Designing a Minibinder for a Cysteine Hydrolase

The starting design is a 78-residue minibinder that rests two helices against a cysteine hydrolase from Eubacteriales.

Target: MNRKEIIMERFTNQDQVIENSQTVLWELMEQLNRLPTLSLADLKKEETALAIVDVVNGFAKEGLLSSPRIQGIISPIAEMLEKFKEKDMTVVAFADSHTSDSVELKNYVQHCIAGTYESEIVEEIQQIGGYTNFPKNSTNGFLEEDFQQWYAQHENIKNWIVTGDCTDICILNFALTLKNDYNRKNKESRVIVPLHIVETYHSKGHDADFMNLASAMIMLNQGIELVRSVQ

Starting design: MTAEEILALIASDDPDEVYEGAEQLLRYLRDPANGLTRALLEQFYAALERASERWEDDPQMQRTIYQFLEWVEVKLAQ

Predicted structure:
């Protein structure tokens, strides 16, 4: 085995990988700290939709997968929903809603079972209303048949503000799939993720800050717009 | 459920009891009738840390424990 084969081995120089990663993270954080505020008035309201992903009791309030980090994005999302409702703008929501035989639950603790409190959108958002809800049985709401039927009837929508949780899972999956669906049709689009209203959980081997930063970098590299906030 | 009963569940060798203990902990923390002292919150935190070590090879349990450590941290910060 020669030096080329050793260099081609994955992670053979861990110190250099760590050093490079520190530089990448510093530069990314500086870029994210300079992100603009988006004015909602700059978007054509008839062409703009808000997506509220998995802001449900099982992630934000109680249950074995609940997180205070997810609870923390309820209020700013509710503020956004009020603005959309006042302007009679389009809003969709996705709510994790599993059957007890869900294949996804084989490797996870049971959560968000359909018909339970955990699968309900949080009361702060329900009280405002003004959204179409799509229960989902996976980490990608785009795939739900009811959403696809709705989506086919809303071809006027070109701008999406995507909010909720988890940044690195359901948000990332929906945002990238949506962007790619416009791209494959050769249609211009803006898929926008405001960083103050997406969040993920923290665990050993899943550092929430790192996963938010990594997801931001992935989204930027694939044509998703990031903004600091929406006014 | 009492704080002592919750601590016993979290310390259990039965994972179903640990999950029950975690759920009961969150309800206990949210009930304003329960007196939350710093000392009690530190007991809950230490119990969850010990559970994290016991269940280090169980990713599902680790996720729940870490999320509940954060719920306790929120109360400690208040």
């Amino acid at each position: 085995m020669n030096r080329k084969e050793i260099i081609m081995e994955r992670f053979t120089n861990q110190d250099q990988v760590i050093e490079n990663s520190q530089t990448v993270l510093w530069e990314l954080m500086e870029q994210l700290n300079r992100l603009p505020t988006l004015s909602l008035a700059d978007l054509k309201k008839e062409e703009t939709a808000l997506a509220i992903v998995d802001v449900v009791n099982g992630f934000a309030k109680e249950g074995l997968l609940s997180s205070p980090r997810i609870q923390g994005i309820i209020s700013p999302i509710a503020e956004m929903l009020e603005k959309f409702k006042e302007k009679d703008m389009t809003v969709v929501a996705f709510a994790d809603s599993h059957t007890s035989d869900s294949v996804e639950l084989k490797n996870y603790v049971q959560h968000c079972i359909a018909g339970t409190y955990e699968s309900e959108i949080v009361e702060e958002i329900q009280q405002i209303g003004g959204y179409t809800n799509f229960p989902k049985n996976s980490t990608n709401g785009f795939l739900e048949e009811d959403f696809q039927q709705w989506y086919a009837q809303h071809e006027n929508i070109k701008n999406w503000i995507v909010t909720g949780d988890c940044t690195d899972i359901c948000i990332l999956n929906f945002a990238l799939t949506l962007k790619n669906d416009y791209n494959r049709k050769n249609k211009e689009s803006r898929v926008i993720v405001p960083l103050h209203i997406v969040e993920t959980y923290h665990s050993k081997g899943h550092d929430a800050d790192f996963m938010n930063l990594a997801s931001a970098m992935i989204m930027l590299n694939q044509g998703i717009e990031l903004v600091r906030s929406v006014q | 459920m009492t704080a002592e009963e919750i601590l016993a569940l979290i310390a259990s060798d039965d994972p179903d009891e640990v999950y029950e203990g975690a759920e009961q902990l969150l309800r206990y923390l949210r009930d304003p009738a329960n007196g939350l002292t710093r000392a009690l919150l530190e007991q809950f935190y230490a119990a969850l840390e010990r559970a994290s070590e016991r269940w280090e090879d169980d990713p599902q349990m680790q996720r729940t424990i870490y999320q509940f450590l954060e719920w306790v941290e929120v109360k400690l910060a208040q």

All structures and outcomes here are computed predictions, not measurements, and real binding may differ. Residues belong to the binder unless introduced as the target's.

Helix 4 supplies most of the interface. T64, Q67 and W71 hydrogen-bond to the backbone of target loop L64–S66, and E70 pairs with target R69. R63 and Y66 lie along target Y201–K204, while Q60 reaches target N107–V109. From helix 2, Y19 and E23 cover target L64, and L26 and R30 meet target E62. Each step edits the incumbent, the best design so far.

Step 1. Problem: Is R30Q/Y66N/E70R an improvement over the incumbent? Solution: No, it is predicted to be a large step backward. The variant cannot be placed reliably, so its contacts are unknown. Plausibly it suffers from removing salt bridges to target E62 and R69, stripping away an aromatic ring and setting a positive charge against target R69.

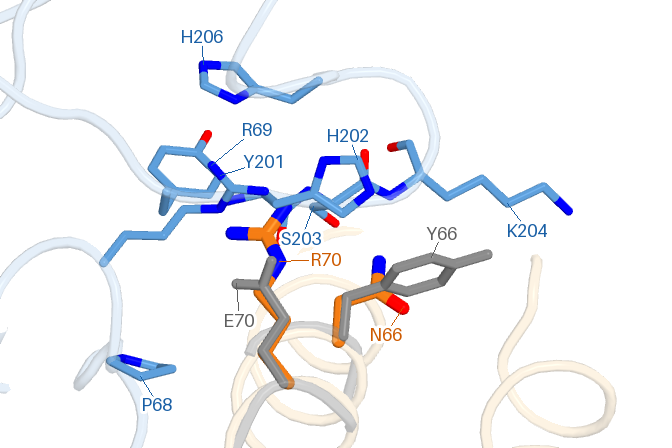
E70R and Y66N, laid onto the earlier pose, with old side chains gray, new ones orange and target residues, including R69 and H202–K204, blue. Only one of the repeated predictions is pictured each time, with dashes for its possible hydrogen bonds; some don't hold up in repeat predictions, and the text doesn't count them.

Step 2. Problem: How does Y66F rate as a modification? Solution: Neutral for predicted binding, most likely, so Y66 stays. Both rings lie against target H202, S203 and K204, suggesting that the hydroxyl adds little.

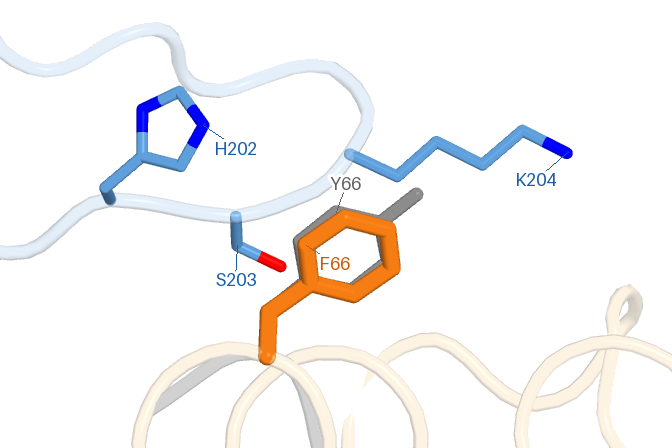
Y66F beside target H202, S203 and K204.

Step 3. Problem: What would you expect from R63L/W71Y? Solution: Expect weaker binding, likely. L63 still meets target L65 and Y201. The smaller Y71 keeps one hydrogen bond to target S66, but shifts its backbone bond to target S67 and loses target Q71. R30's salt bridge also disappears. Reduced coverage may matter, though neither edit is isolated.

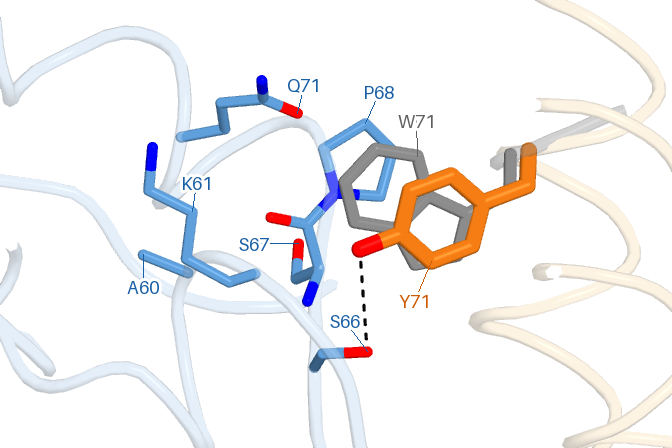
W71Y beside target S66–P68 and Q71.

Step 4. Problem: Could E70T cost the binder some grip? Solution: Yes, the modelled grip loosens. T70 touches only target P68, giving up target H202 and the salt bridge with target R69, while Q67's backbone bonds rearrange. Glutamate's reach and charge appear useful here.

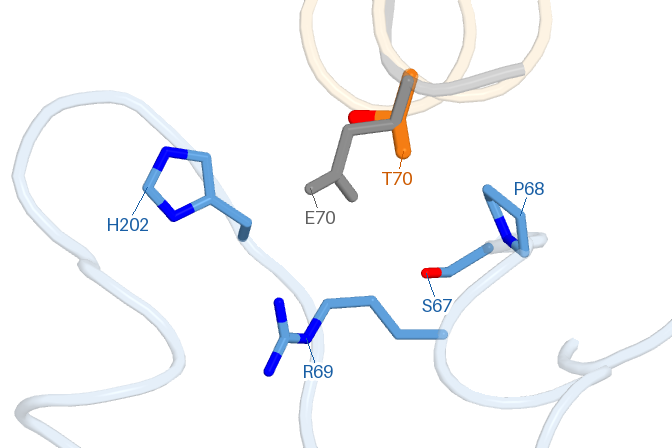
E70T beside target P68, R69 and H202.

Step 5. Problem: Is the L26F/R63A version a better binder than the incumbent? Solution: No, it is predicted to be poorer. F26 adds contact with target K61, but A63 leaves target Y201 and only grazes target L65 and S203. Alanine may leave a gap, and R30 also loses its bond to the target backbone.

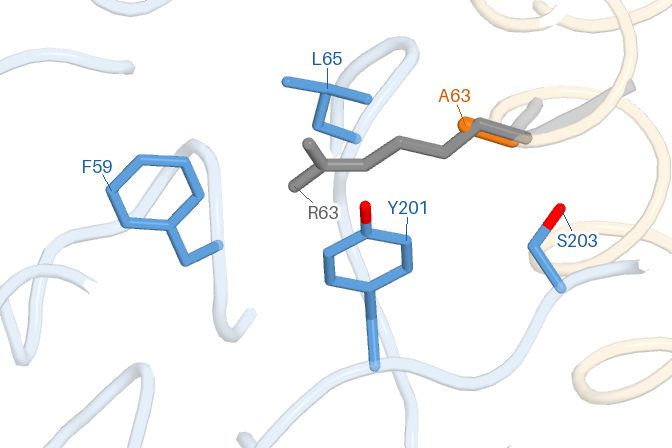
R63A beside target L65, Y201 and S203.

Step 6. Problem: Does Q67N improve on the incumbent? Solution: Yes, predicted binding improves, and the edit is carried forward. N67 keeps the backbone hydrogen bonds to target L65 and S66, trading packing against target L65 and Y201 for target S67. The backbones of Q62 and R63 now bond to target S203, and E56 pairs with target K204. The shorter amide may let helix 4 settle closer.

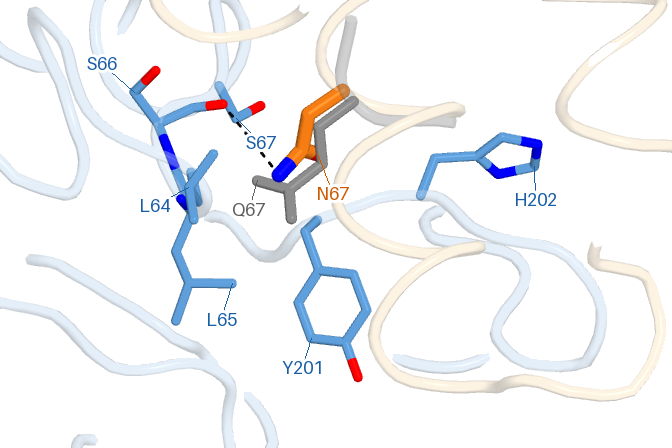
Q67N beside target L65–S67 and Y201.

Step 7. Problem: How would you rate E23D/R63K/W71Y? Solution: Most likely very harmful to predicted binding. D23 merely brushes target G63 and L64, K63 loses target L65 and S203, and Y71 loses target A60 and Q71. All three side chains shrink, probably thinning the interface in several places at once.

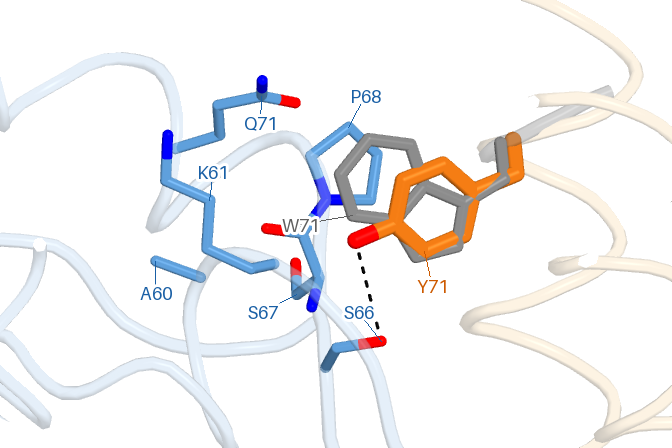
W71Y beside target A60, S66–P68 and Q71.

Step 8. Problem: What should happen if Y19I/L26F is applied? Solution: Expect much weaker binding. I19 holds target L64 but no longer reaches target V109. F26 gains no new partner, and R30 loses its bond to target K61, as in step 5. Lost reach at 19 and crowding at 26 could both contribute.

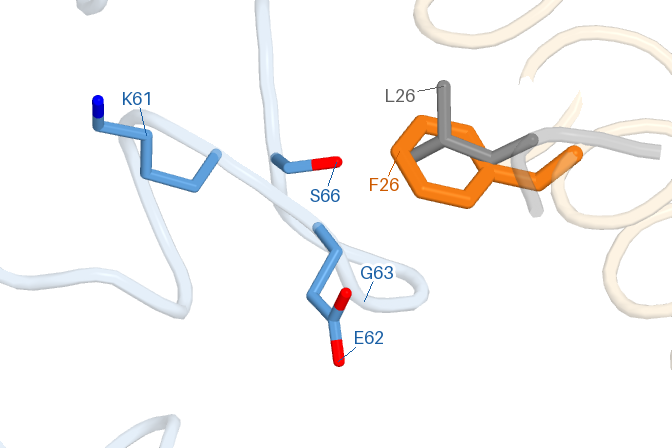
L26F beside target K61, E62 and G63.

Step 9. Problem: Could E23L/Q60K/R63H cost some grip? Solution: No, the computed grip tightens, and all three edits are kept. L23 covers target G63 and L64 while removing a negative charge near target E118. K60 adds a backbone bond to target L105 and extends its packing from target Y108 to both neighbours. H63 preserves arginine's contacts, and R27 gains a salt bridge with target E62. Less repulsion and broader packing may explain the joint gain.

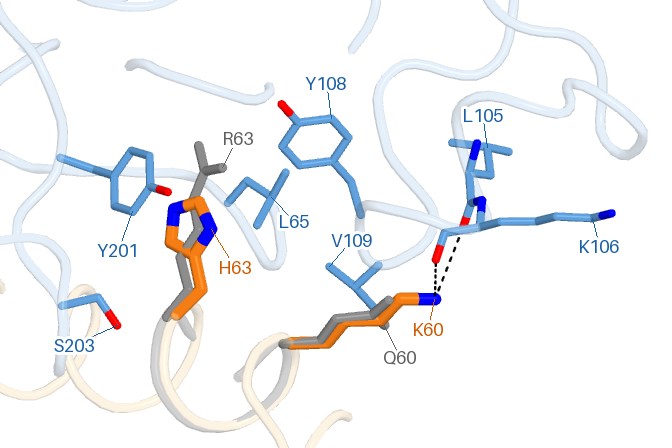
Q60K and R63H beside target L65, L105, K106, Y108 and Y201.

Step 10. Problem: Is the Q62L/N67M version the better binder? Solution: No, it is modelled as poorer. L62 loses the backbone bond to target S203. M67 adds packing against target L65 and Y201 but forfeits the amide's hydrogen bonds to target L65 and S66. Nonpolar contact apparently does not compensate.

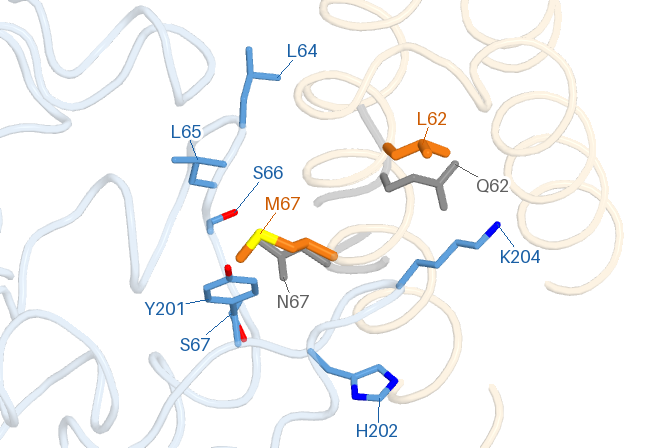
N67M and Q62L beside target L65–S67, Y201 and K204.

Step 11. Problem: Is Y19F/T64V an improvement? Solution: Yes, a predicted improvement, and it becomes the incumbent. F19 retains target L64 and V109. V64 gives up threonine's hydrogen bond to target L64 but packs against both residues, while N67 moves a backbone bond from target L65 to target L64. This patch seems to favor nonpolar partners, though the edits' shares are unknown.

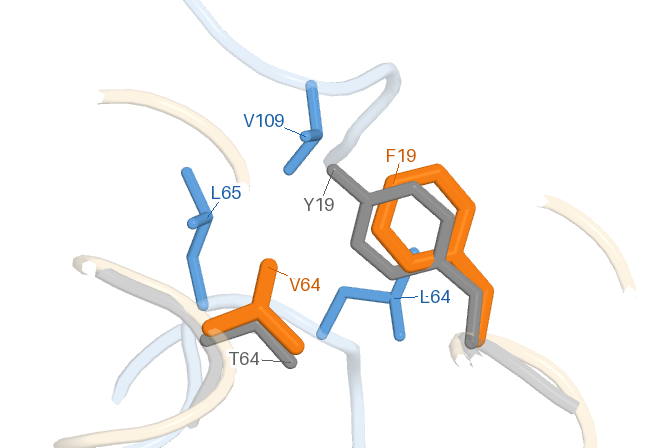
T64V and Y19F beside target L64, L65 and V109.

Step 12. Problem: How does R30Y/F68L rate? Solution: Harmful to predicted binding, most likely. Y30 loses the backbone bond to target K61 and only skims target Q71. L68 loses target L64 and finds no lasting partner. Either loss could be responsible.

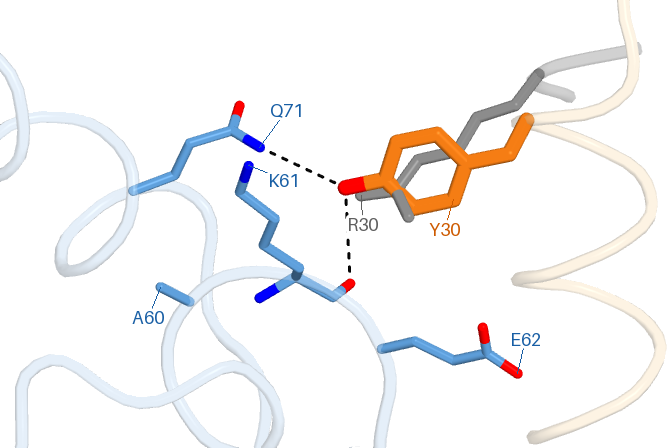
R30Y beside target K61, E62 and Q71.

Step 13. Problem: What would you expect from H63Q/F68R/E70D? Solution: Expect weaker binding, probably. Q63 keeps histidine's contacts. R68 exchanges packing against target L64 for backbone bonds to target G63 and S66, and helix 2 sheds contacts with target K61 and E62. D70 retains its charge but loses the bridge to target R69, presumably because it is too short.

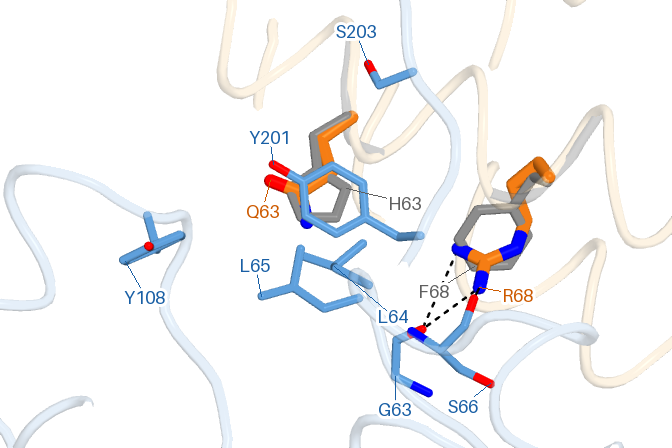
H63Q and F68R beside target G63–S66 and Y201.

Step 14. Problem: Could F19L/K60H/W71E cost the binder grip? Solution: Yes, the predicted grip loosens greatly. L19 and H60 both lose target V109. E71 touches only target P68, abandoning tryptophan's broad footprint and its hydrogen bonds to target S66. Weakening two separate patches probably explains the size of the drop.

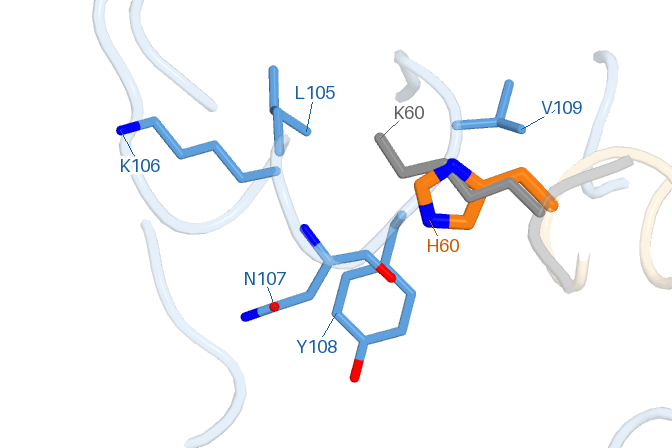
K60H beside target L105–V109.

Step 15. Problem: Is the R30K/F68H version a better binder? Solution: No, the predictions are on par, and the incumbent stays. K30 retains the backbone bond to target K61, and H68 still lies against target L64. Unlike step 12, these edits preserve a long hydrogen-bond donor and a flat ring, which may suffice.

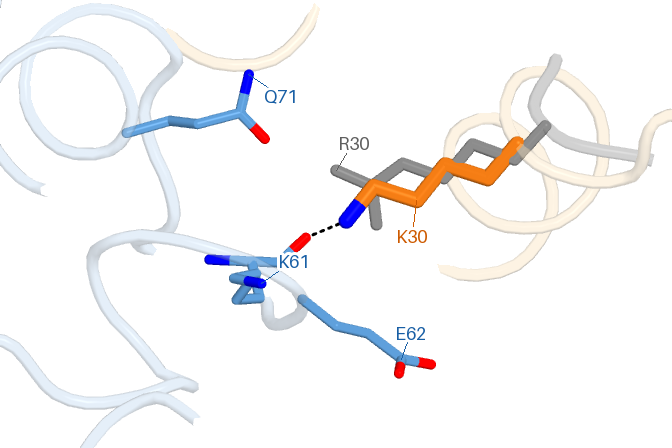
R30K beside target K61, E62 and Q71.

Step 16. Problem: Does R27Y/Y66D improve on the incumbent? Solution: No, it is a predicted step backward. Y27 loses the salt bridge with target E62. D66 hydrogen-bonds to target S203 and K204 but gives up the ring's packing against target H202 and K204, and H63 loses its bond to target S203. The new polar contacts seem insufficient to offset these losses.

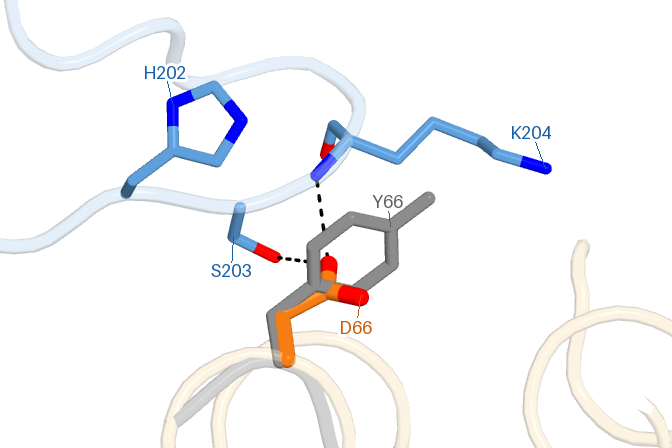
Y66D beside target H202, S203 and K204.

The best design is the incumbent from step 11, carrying Y19F/E23L/Q60K/R63H/T64V/Q67N. It is predicted to bind far better than the start, with a confidently modelled interface.

Final design: MTAEEILALIASDDPDEVFEGALQLLRYLRDPANGLTRALLEQFYAALERASERWEDDPKMQHVIYNFLEWVEVKLAQ

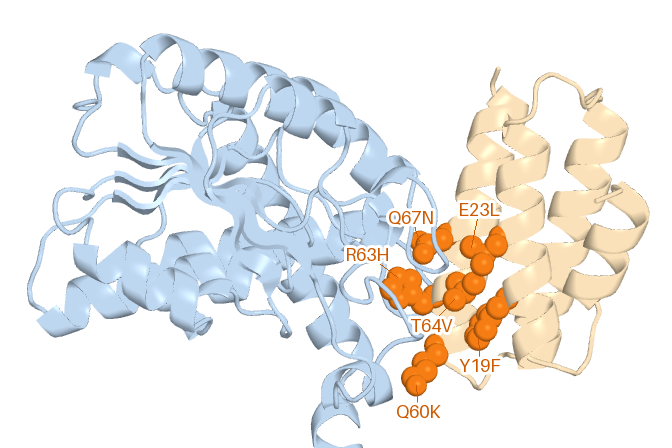
The final complex, with the target pale blue, the binder pale orange and side chains that differ from the start as orange spheres.

The predictions favor nonpolar cover over target L64 and V109, supplied by F19, L23, V64 and the long stem of K60, with a ring at 68. Along the neighbouring target backbone they favor a short amide at 67 and tryptophan at 71. Glutamate at 70 and arginine at 27 pair with target R69 and E62, while arginine or lysine at 30 reaches the backbone of target K61. Against target Y201–K204, they favor an aromatic ring at 66 and a substantial side chain, such as histidine, at 63.

The predictions argue against shortening 70 or reversing its charge, removing the ring at 19 or 66, shrinking 71, enlarging 26, and placing an acid at 23 near target E118. Only positions 66, 67 and 70 are ever edited alone, so most of these preferences are inferred from combined edits.